Nanobody recognition of a BrnT family toxin

The site on this bacterial BrnT family toxin posed a mixed chemical problem: strands bearing hydrophobic side chains lay beside a helix in which acidic and basic residues surrounded a tyrosine. A nanobody (VHH) had to meet both surfaces at once. All structures and binding outcomes described here were computed, not measured.

Target sequence: MFEWDENKNQQNLKKHKISFEEAVEIFDGIVFTAIDERYNYGETREISIGAIQGVVIITVVHTERNGNIRIISARKATPKERRQYYDYLARTT

Starting nanobody: DVQLVESGGGLVQPGGSLRLSCAASGFSLSKSDNGWFRQAPGKEREFIGSIWWDDGLVFYAVSEKGRFTISRDNSKNTLYLQMNSLRPEDTAVYYCAAFREVGGKEIDYWGQGTLVTVSS

Predicted starting complex, target first:
């Protein structure tokens, strides 16, 4: 199950034009996930890259809370992230 | 000459662990994206995960999260795949791969593969 802070959802929608309701759609498809070790967040955070609406590649930062996936932020993938997502998909077939 | 050589495959019992190695020569793994794929009999080749050279993050396919760990030893120019809690469904030929851009062109290098069989 998914959860989030609704105030952060509103801020994310305003800043990035992506709601958390939309962002969780990536988990219905092919997702690539890394543990985010770039900073010490005081909790384990993960970065997932996937598609919404079948074509828009986004990057979602999330953590686990009591078996739930907690959404922290969502944004469009960078050009590098998008190229890597499609490149790895092409190599699986 | 660029070469990737996998090793460490073999027969393992369900629930067991196995570590695969991929020794690279002719280029530096730290200067490429590199990762692991597998192909089970009768199935399409499947992405397991990769290390991105520029930020060092390791991305995994969601279905393999938690059981498989990719690491790299740059001093040995070797990529590793640690597989835990193995199941018969993990039986496949495992390939390492490196993906380089040279002069704006993408060049893919693949090893020959190493067979992992998970069976009683």
């Amino acid at each position: 199950m998914f959860e989030w802070d609704e105030n952060k959802n509103q801020q994310n929608l305003k800043k990035h034009k992506i709601s958390f309701e939309e962002a969780v759609e990536i988990f219905d498809g092919i997702v690539f996930t890394a543990i985010d070790e770039r900073y010490n967040y005081g909790e384990t955070r993960e970065i997932s890259i996937g598609a919404i609406q079948g074509v828009v590649i986004i990057t979602v930062v999330h953590t686990e809370r009591n078996g739930n996936i907690r959404i922290i932020s969502a944004r469009k993938a960078t050009p590098k992230e998008r190229r890597q997502y499609y490149d790895y998909l092409a190599r699986t077939t | 000459d660029v070469q990737l050589v996998e090793s460490g495959g073999g027969l393992v019992q369900p629930g067991g662990s196995l570590r695969l190695s991929c020794a690279a020569s002719g280029f530096s793994l730290s200067k490429s994206d590199n990762g692991w794929f597998r192909q089970a009999p009768g199935k399409e080749r499947e992405f397991i995960g990769s290390i991105w050279w520029d930020d060092g993050l390791v991305f995994y396919a969601v279905s393999e999260k938690g059981r498989f760990t990719i690491s790299r030893d740059n001093s040995k120019n070797t990529l590793y795949l640690q597989m835990n809690s193995l199941r018969p469904e993990d039986t496949a030929v495992y390939y390492c791969a490196a993906f380089r851009e040279v002069g704006g062109k993408e060049i893919d290098y693949w090893g020959q593969g190493t067979l992992v069989t998970v069976s009683s």

Numbering is sequential along each chain and follows no antibody scheme. Each variant was made from, and compared with, the best design so far, called the parent sequence.

1. F99I/D108E ranked far worse than the starting design. In the parent's CDR3, Phe99 lay against target Tyr88 and Arg91, and Asp108 formed a salt bridge with that arginine. The variant could not be placed reliably. Losing the flat ring or lengthening the acid may have spoiled the fit around the arginine.

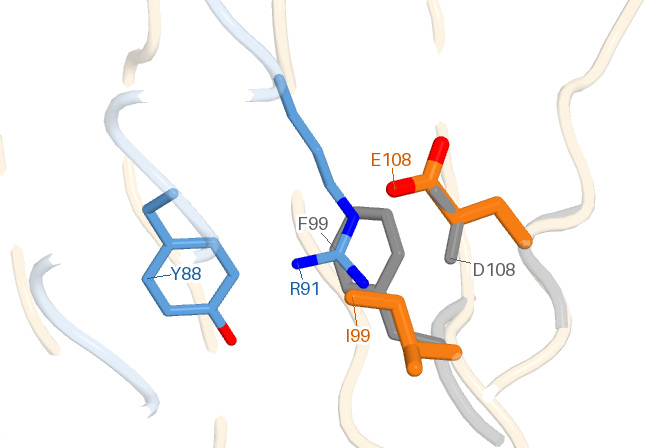
F99I/D108E overlaid on the parent pose near target Tyr88 and Arg91, with old side chains gray, new ones orange and target residues blue. Throughout, dashed lines are the polar contacts of just the one model drawn; the discussion ignores those that don't recur across predictions.

2. With D33E/F59V, predicted binding was much weaker. Binder Asp33 (CDR1) had hydrogen-bonded to target Gln84, while Phe59 (CDR2) covered target Phe32, Thr33, Ala34, Ile47 and Ile49. No dependable pose emerged. Valine was probably too small for that largely hydrophobic patch, although the longer acid could also have contributed.

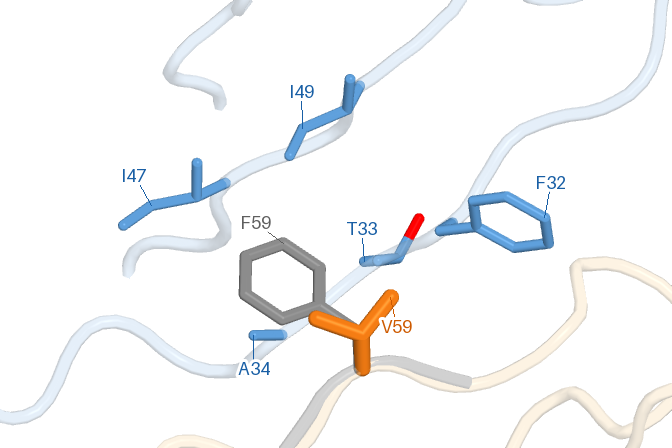
F59V overlaid on the parent pose, with target Phe32, Thr33, Ala34, Ile47 and Ile49.

3. V58W/F59L was predicted to destabilize the complex severely. In CDR2, Val58 had only grazed target Thr33, Ala34 and Ile35, beside the patch under binder Phe59. The new arrangement was uncertain. Leucine kept the hydrophobicity but perhaps lacked the ring's breadth, and the bulky tryptophan may have crowded the strand.

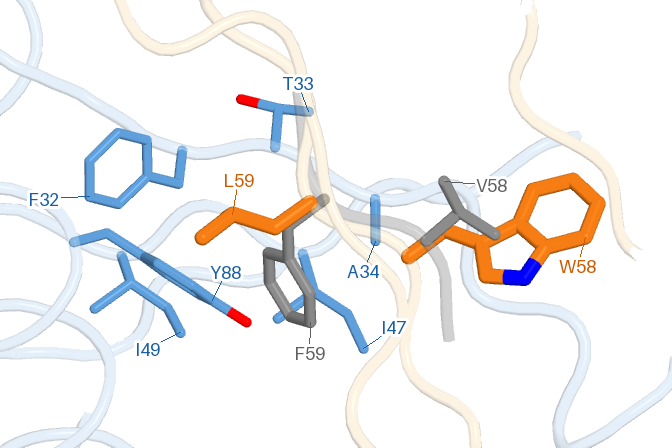
V58W/F59L overlaid on the parent pose, with target residues including Phe32, Ile47 and Ile49.

4. S50Y gave far lower predicted affinity. The small Ser50 of CDR2 had rested against target Tyr88 and hydrogen-bonded to it. Tyrosine also carries a hydroxyl, yet no credible complex resulted, suggesting that there was no room for its ring.

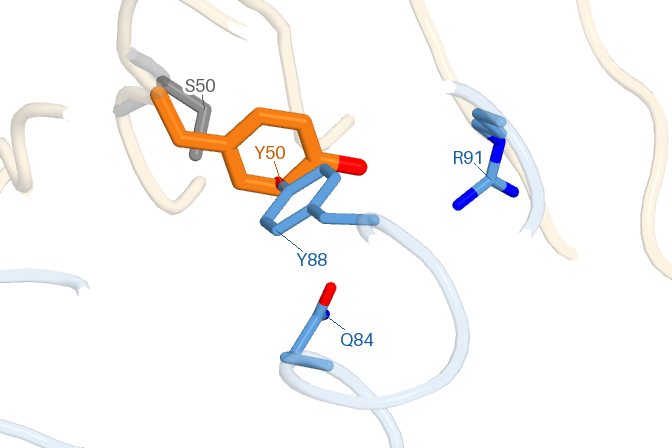
S50Y overlaid on the parent pose, with target Gln84, Tyr88 and Arg91.

5. The W52Q/D54W variant was expected to be a much weaker binder. In CDR2, Trp52 had spanned target Ile49, Glu81, Gln84 and Tyr88, and Asp54 had paired with target Lys80. The binding mode was unresolved, but replacing a broad ring and a complementary charge together offered a plausible cause.

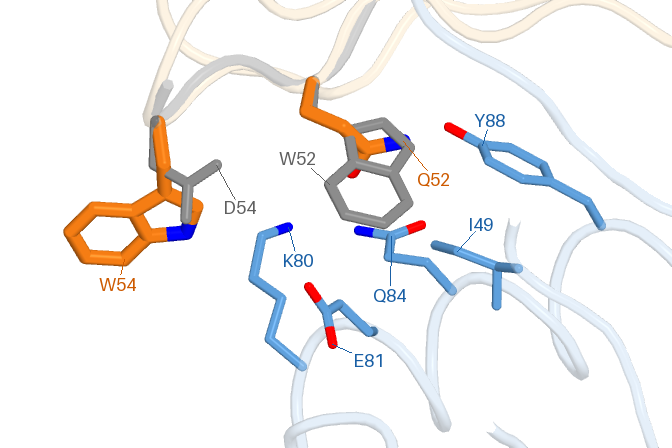
W52Q/D54W overlaid on the parent pose, with target Ile49, Lys80, Glu81, Gln84 and Tyr88.

6. S50L/V58N ranked far below the parent sequence. Leucine is larger than binder Ser50 and could not reproduce its hydrogen bond to target Tyr88, while asparagine made the peripheral binder position 58 polar. With two substitutions and no trustworthy pose, neither could be singled out.

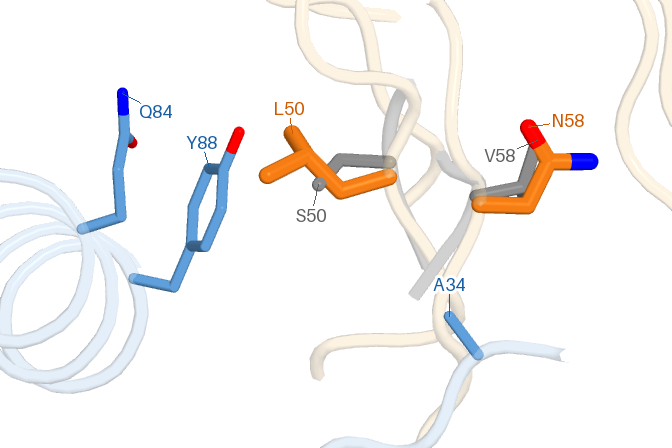
S50L/V58N overlaid on the parent pose, with target Ala34, Gln84 and Tyr88.

7. D54G sharply weakened predicted binding. It removed the CDR2 carboxylate that had paired with target Lys80, and the nanobody no longer adopted a well-defined pose. The salt bridge was probably important, although glycine might also have loosened the loop.

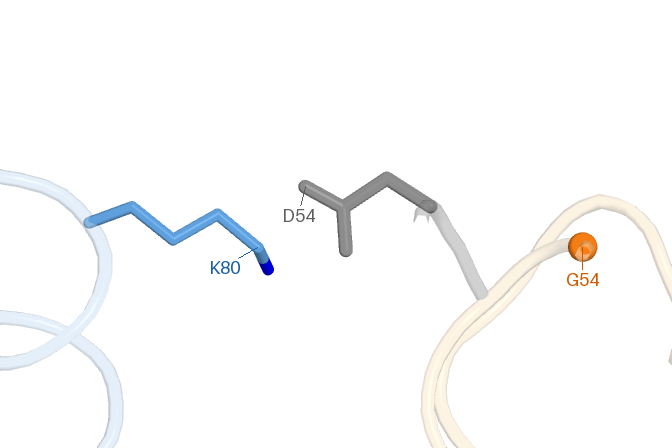
D54G overlaid on the parent pose, with target Lys80.

8. E106R ranked better and became the parent sequence. In CDR3, Glu106 had paired with target Arg91 but sat near the like-charged target Asp87. Arginine reversed this, forming a salt bridge to the aspartate while approaching the target's arginine. Binder Trp52 also gained a hydrogen bond to target Tyr88. The exchange may have paid because target Arg91 already had a partner in binder Asp108.

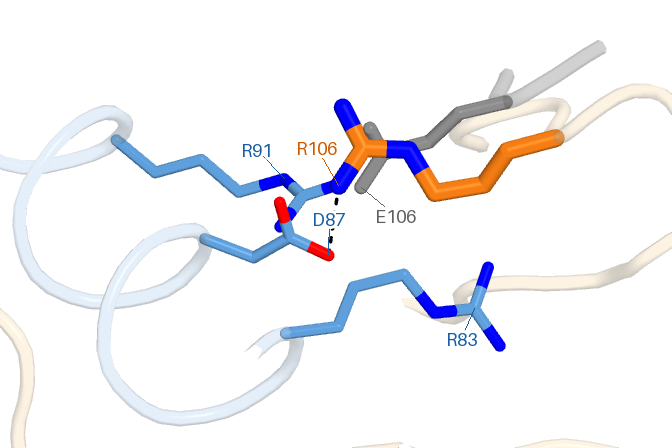
E106R with target Arg83, Asp87 and Arg91.

9. With N34V/D55N, predicted affinity was far higher, and both substitutions joined E106R in the parent sequence. CDR1 position 34 made no persistent target contact before or after, and in CDR2 Asn55 merely brushed target Arg38, where Asp55 had made no steady contact. Elsewhere, binder Glu44 now met target Thr93, and binder Arg106 hydrogen-bonded to target Gln84. These modest changes did not explain so large a gain; an effect on loop shape was possible.

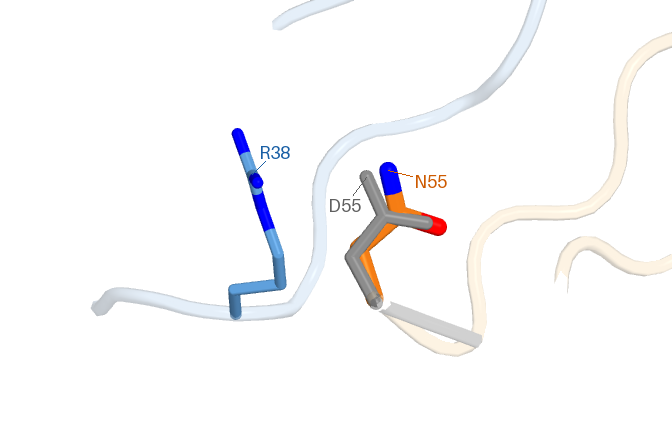
D55N with target Arg38.

10. D33G/F59W was predicted to destabilize the complex. Binder Asp33 had by now held both target Lys80 and Gln84, whereas glycine only skimmed target Tyr88. Binder Trp59 kept the phenylalanine's contacts and added target Ser48. Binder Trp53 replaced Trp52 against target Lys80, and binder Arg106 lost its hydrogen bond to target Gln84. The polar losses may have outweighed any benefit from the larger ring.

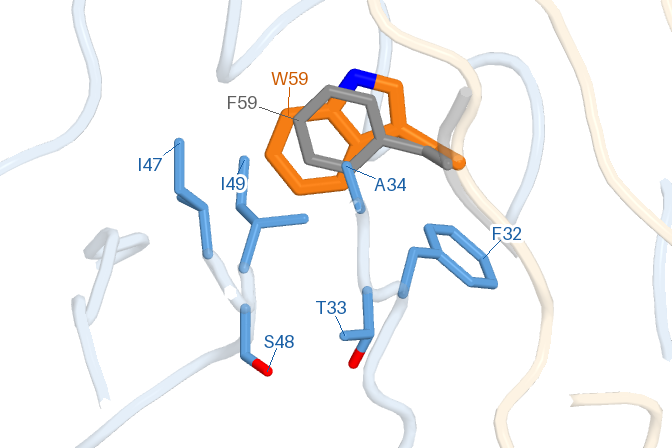
F59W with target Phe32, Thr33, Ala34, Ile47, Ser48 and Ile49.

11. For N55E/R106T, predicted binding was far weaker. Binder Glu55 lost the light contact with target Arg38. The short, neutral Thr106 of CDR3 gave up the bonds to target Asp87 and Gln84, scarcely reaching target Arg83 and Arg91. Binder Trp52 also lost its hydrogen bond to target Tyr88. Relief of charge repulsion apparently did not compensate, though returning an acid to binder position 55 may have shared the blame.

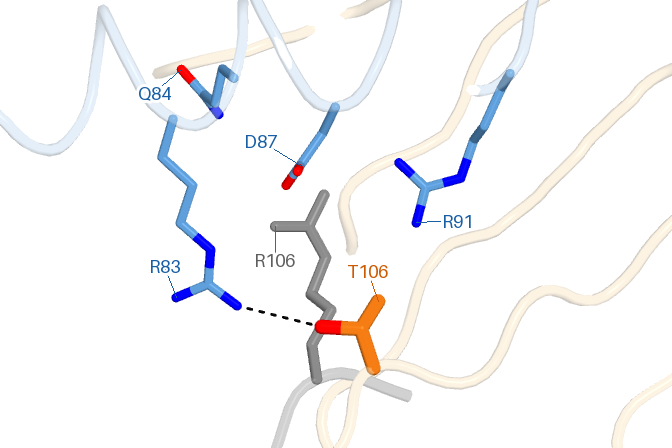
R106T with target Arg83, Gln84, Asp87 and Arg91.

12. D54N/V58Y ranked much worse. Binder Asn54 still lay against target Lys80 but formed no salt bridge, and binder Tyr58 remained marginal beside target Thr33 and Ala34. Binder Asp33 also lost its salt bridge to the lysine, and binder Trp52 withdrew from target Ile49 and Lys80. Because asparagine resembles aspartate in shape, this pointed, like D54G, to charge, although the tyrosine's effect was not isolated.

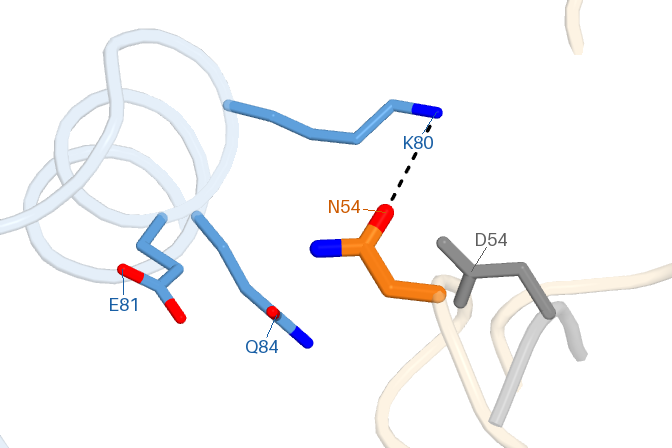
D54N with target Lys80, Glu81 and Gln84.

13. I107Y lowered predicted affinity. Neither side chain at this CDR3 position engaged the target steadily, yet binder Glu44 lost its contact with target Thr93, and binder Arg106 its hydrogen bond to target Gln84. The larger ring may have acted indirectly by shifting the loop.

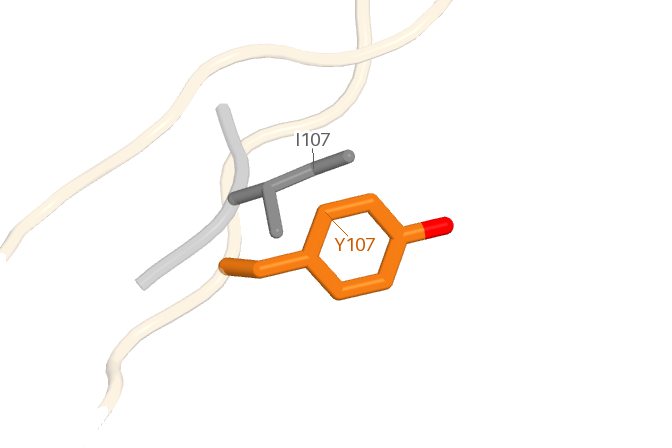
I107Y, with no target residue near enough to be drawn.

14. The W52V variant was expected to be a weaker binder. The parent's Trp52 had contacted target Ile49, Lys80, Glu81 and Gln84 and hydrogen-bonded to target Tyr88, whereas valine made only glancing contact with the helix. Hydrogen bonds from binder Asp33 and Ser50 also disappeared, suggesting that the indole helped position its neighbors.

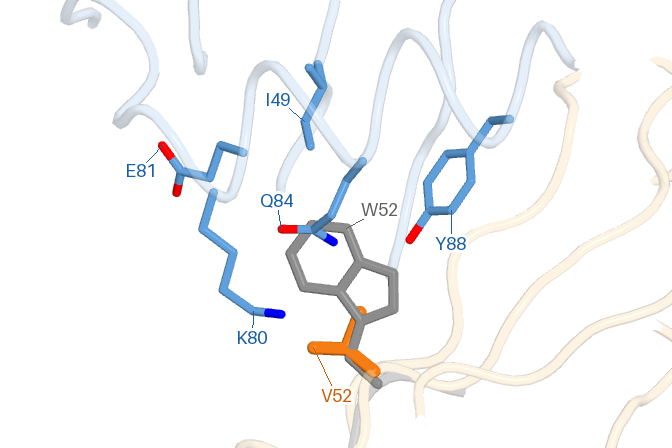
W52V with target Ile49, Lys80, Glu81, Gln84 and Tyr88.

15. F59L/F99R was predicted to destabilize the complex greatly. Leucine again removed the ring covering the target's strands, while arginine put a positive charge where binder Phe99 had rested on target Arg91. Either poorer coverage or repulsion could have been responsible, and the predicted geometry was too uncertain to distinguish them.

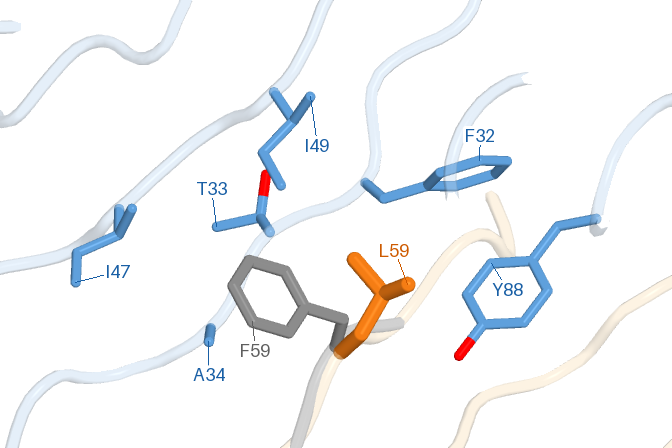
F59L overlaid on the parent pose, with target residues including Phe32, Ile47 and Ile49.

16. W52Q ranked worse than the parent sequence. Binder Gln52 touched and hydrogen-bonded to target Gln84 but kept none of the tryptophan's other partners, and binder Arg106 lost its own bond to that residue. A local polar interaction seemed a poor replacement for a ring reaching from strand to helix.

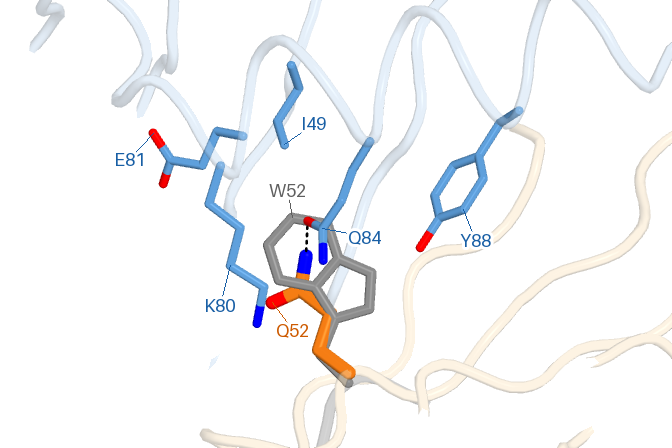
W52Q with target Ile49, Lys80, Glu81, Gln84 and Tyr88.

The best design carried N34V/D55N/E106R. It ranked far better than the start, and its interface was predicted with moderate confidence.

Final sequence: DVQLVESGGGLVQPGGSLRLSCAASGFSLSKSDVGWFRQAPGKEREFIGSIWWDNGLVFYAVSEKGRFTISRDNSKNTLYLQMNSLRPEDTAVYYCAAFREVGGKRIDYWGQGTLVTVSS

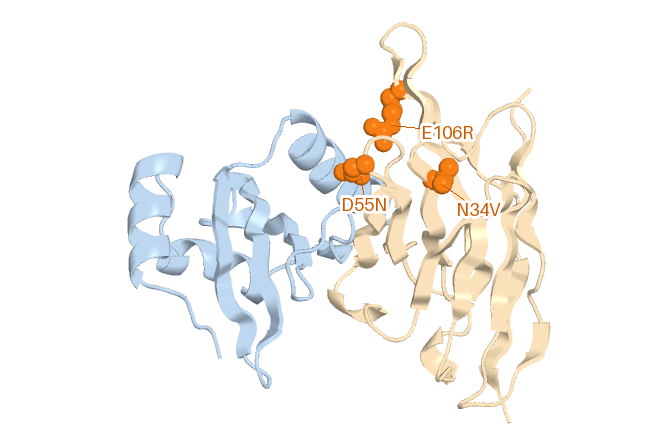
The final complex, with the target pale blue, the binder pale orange and side chains that differ from the start as orange spheres.

The predictions favored an aromatic center, with binder Phe59 over the target's hydrophobic strands, Trp52 reaching from those strands to the helix, and a small Ser50 bonding to target Tyr88. Around it they favored matched charges: binder Asp33 and Asp54 facing target Lys80, binder Arg106 facing target Asp87, and binder Asp108 pairing with target Arg91, which also lay against binder Phe37, Phe99 and Trp110. Binder Val34 and Asn55 were favored together, for unclear reasons. In the binder, the predictions argued against shrinking Trp52, enlarging Ser50, removing the charge of Asp54 or placing tyrosine at 107. On the less direct evidence of paired substitutions, they also discouraged replacing its rings at 59 and 99, its acid at 33 or its arginine at 106.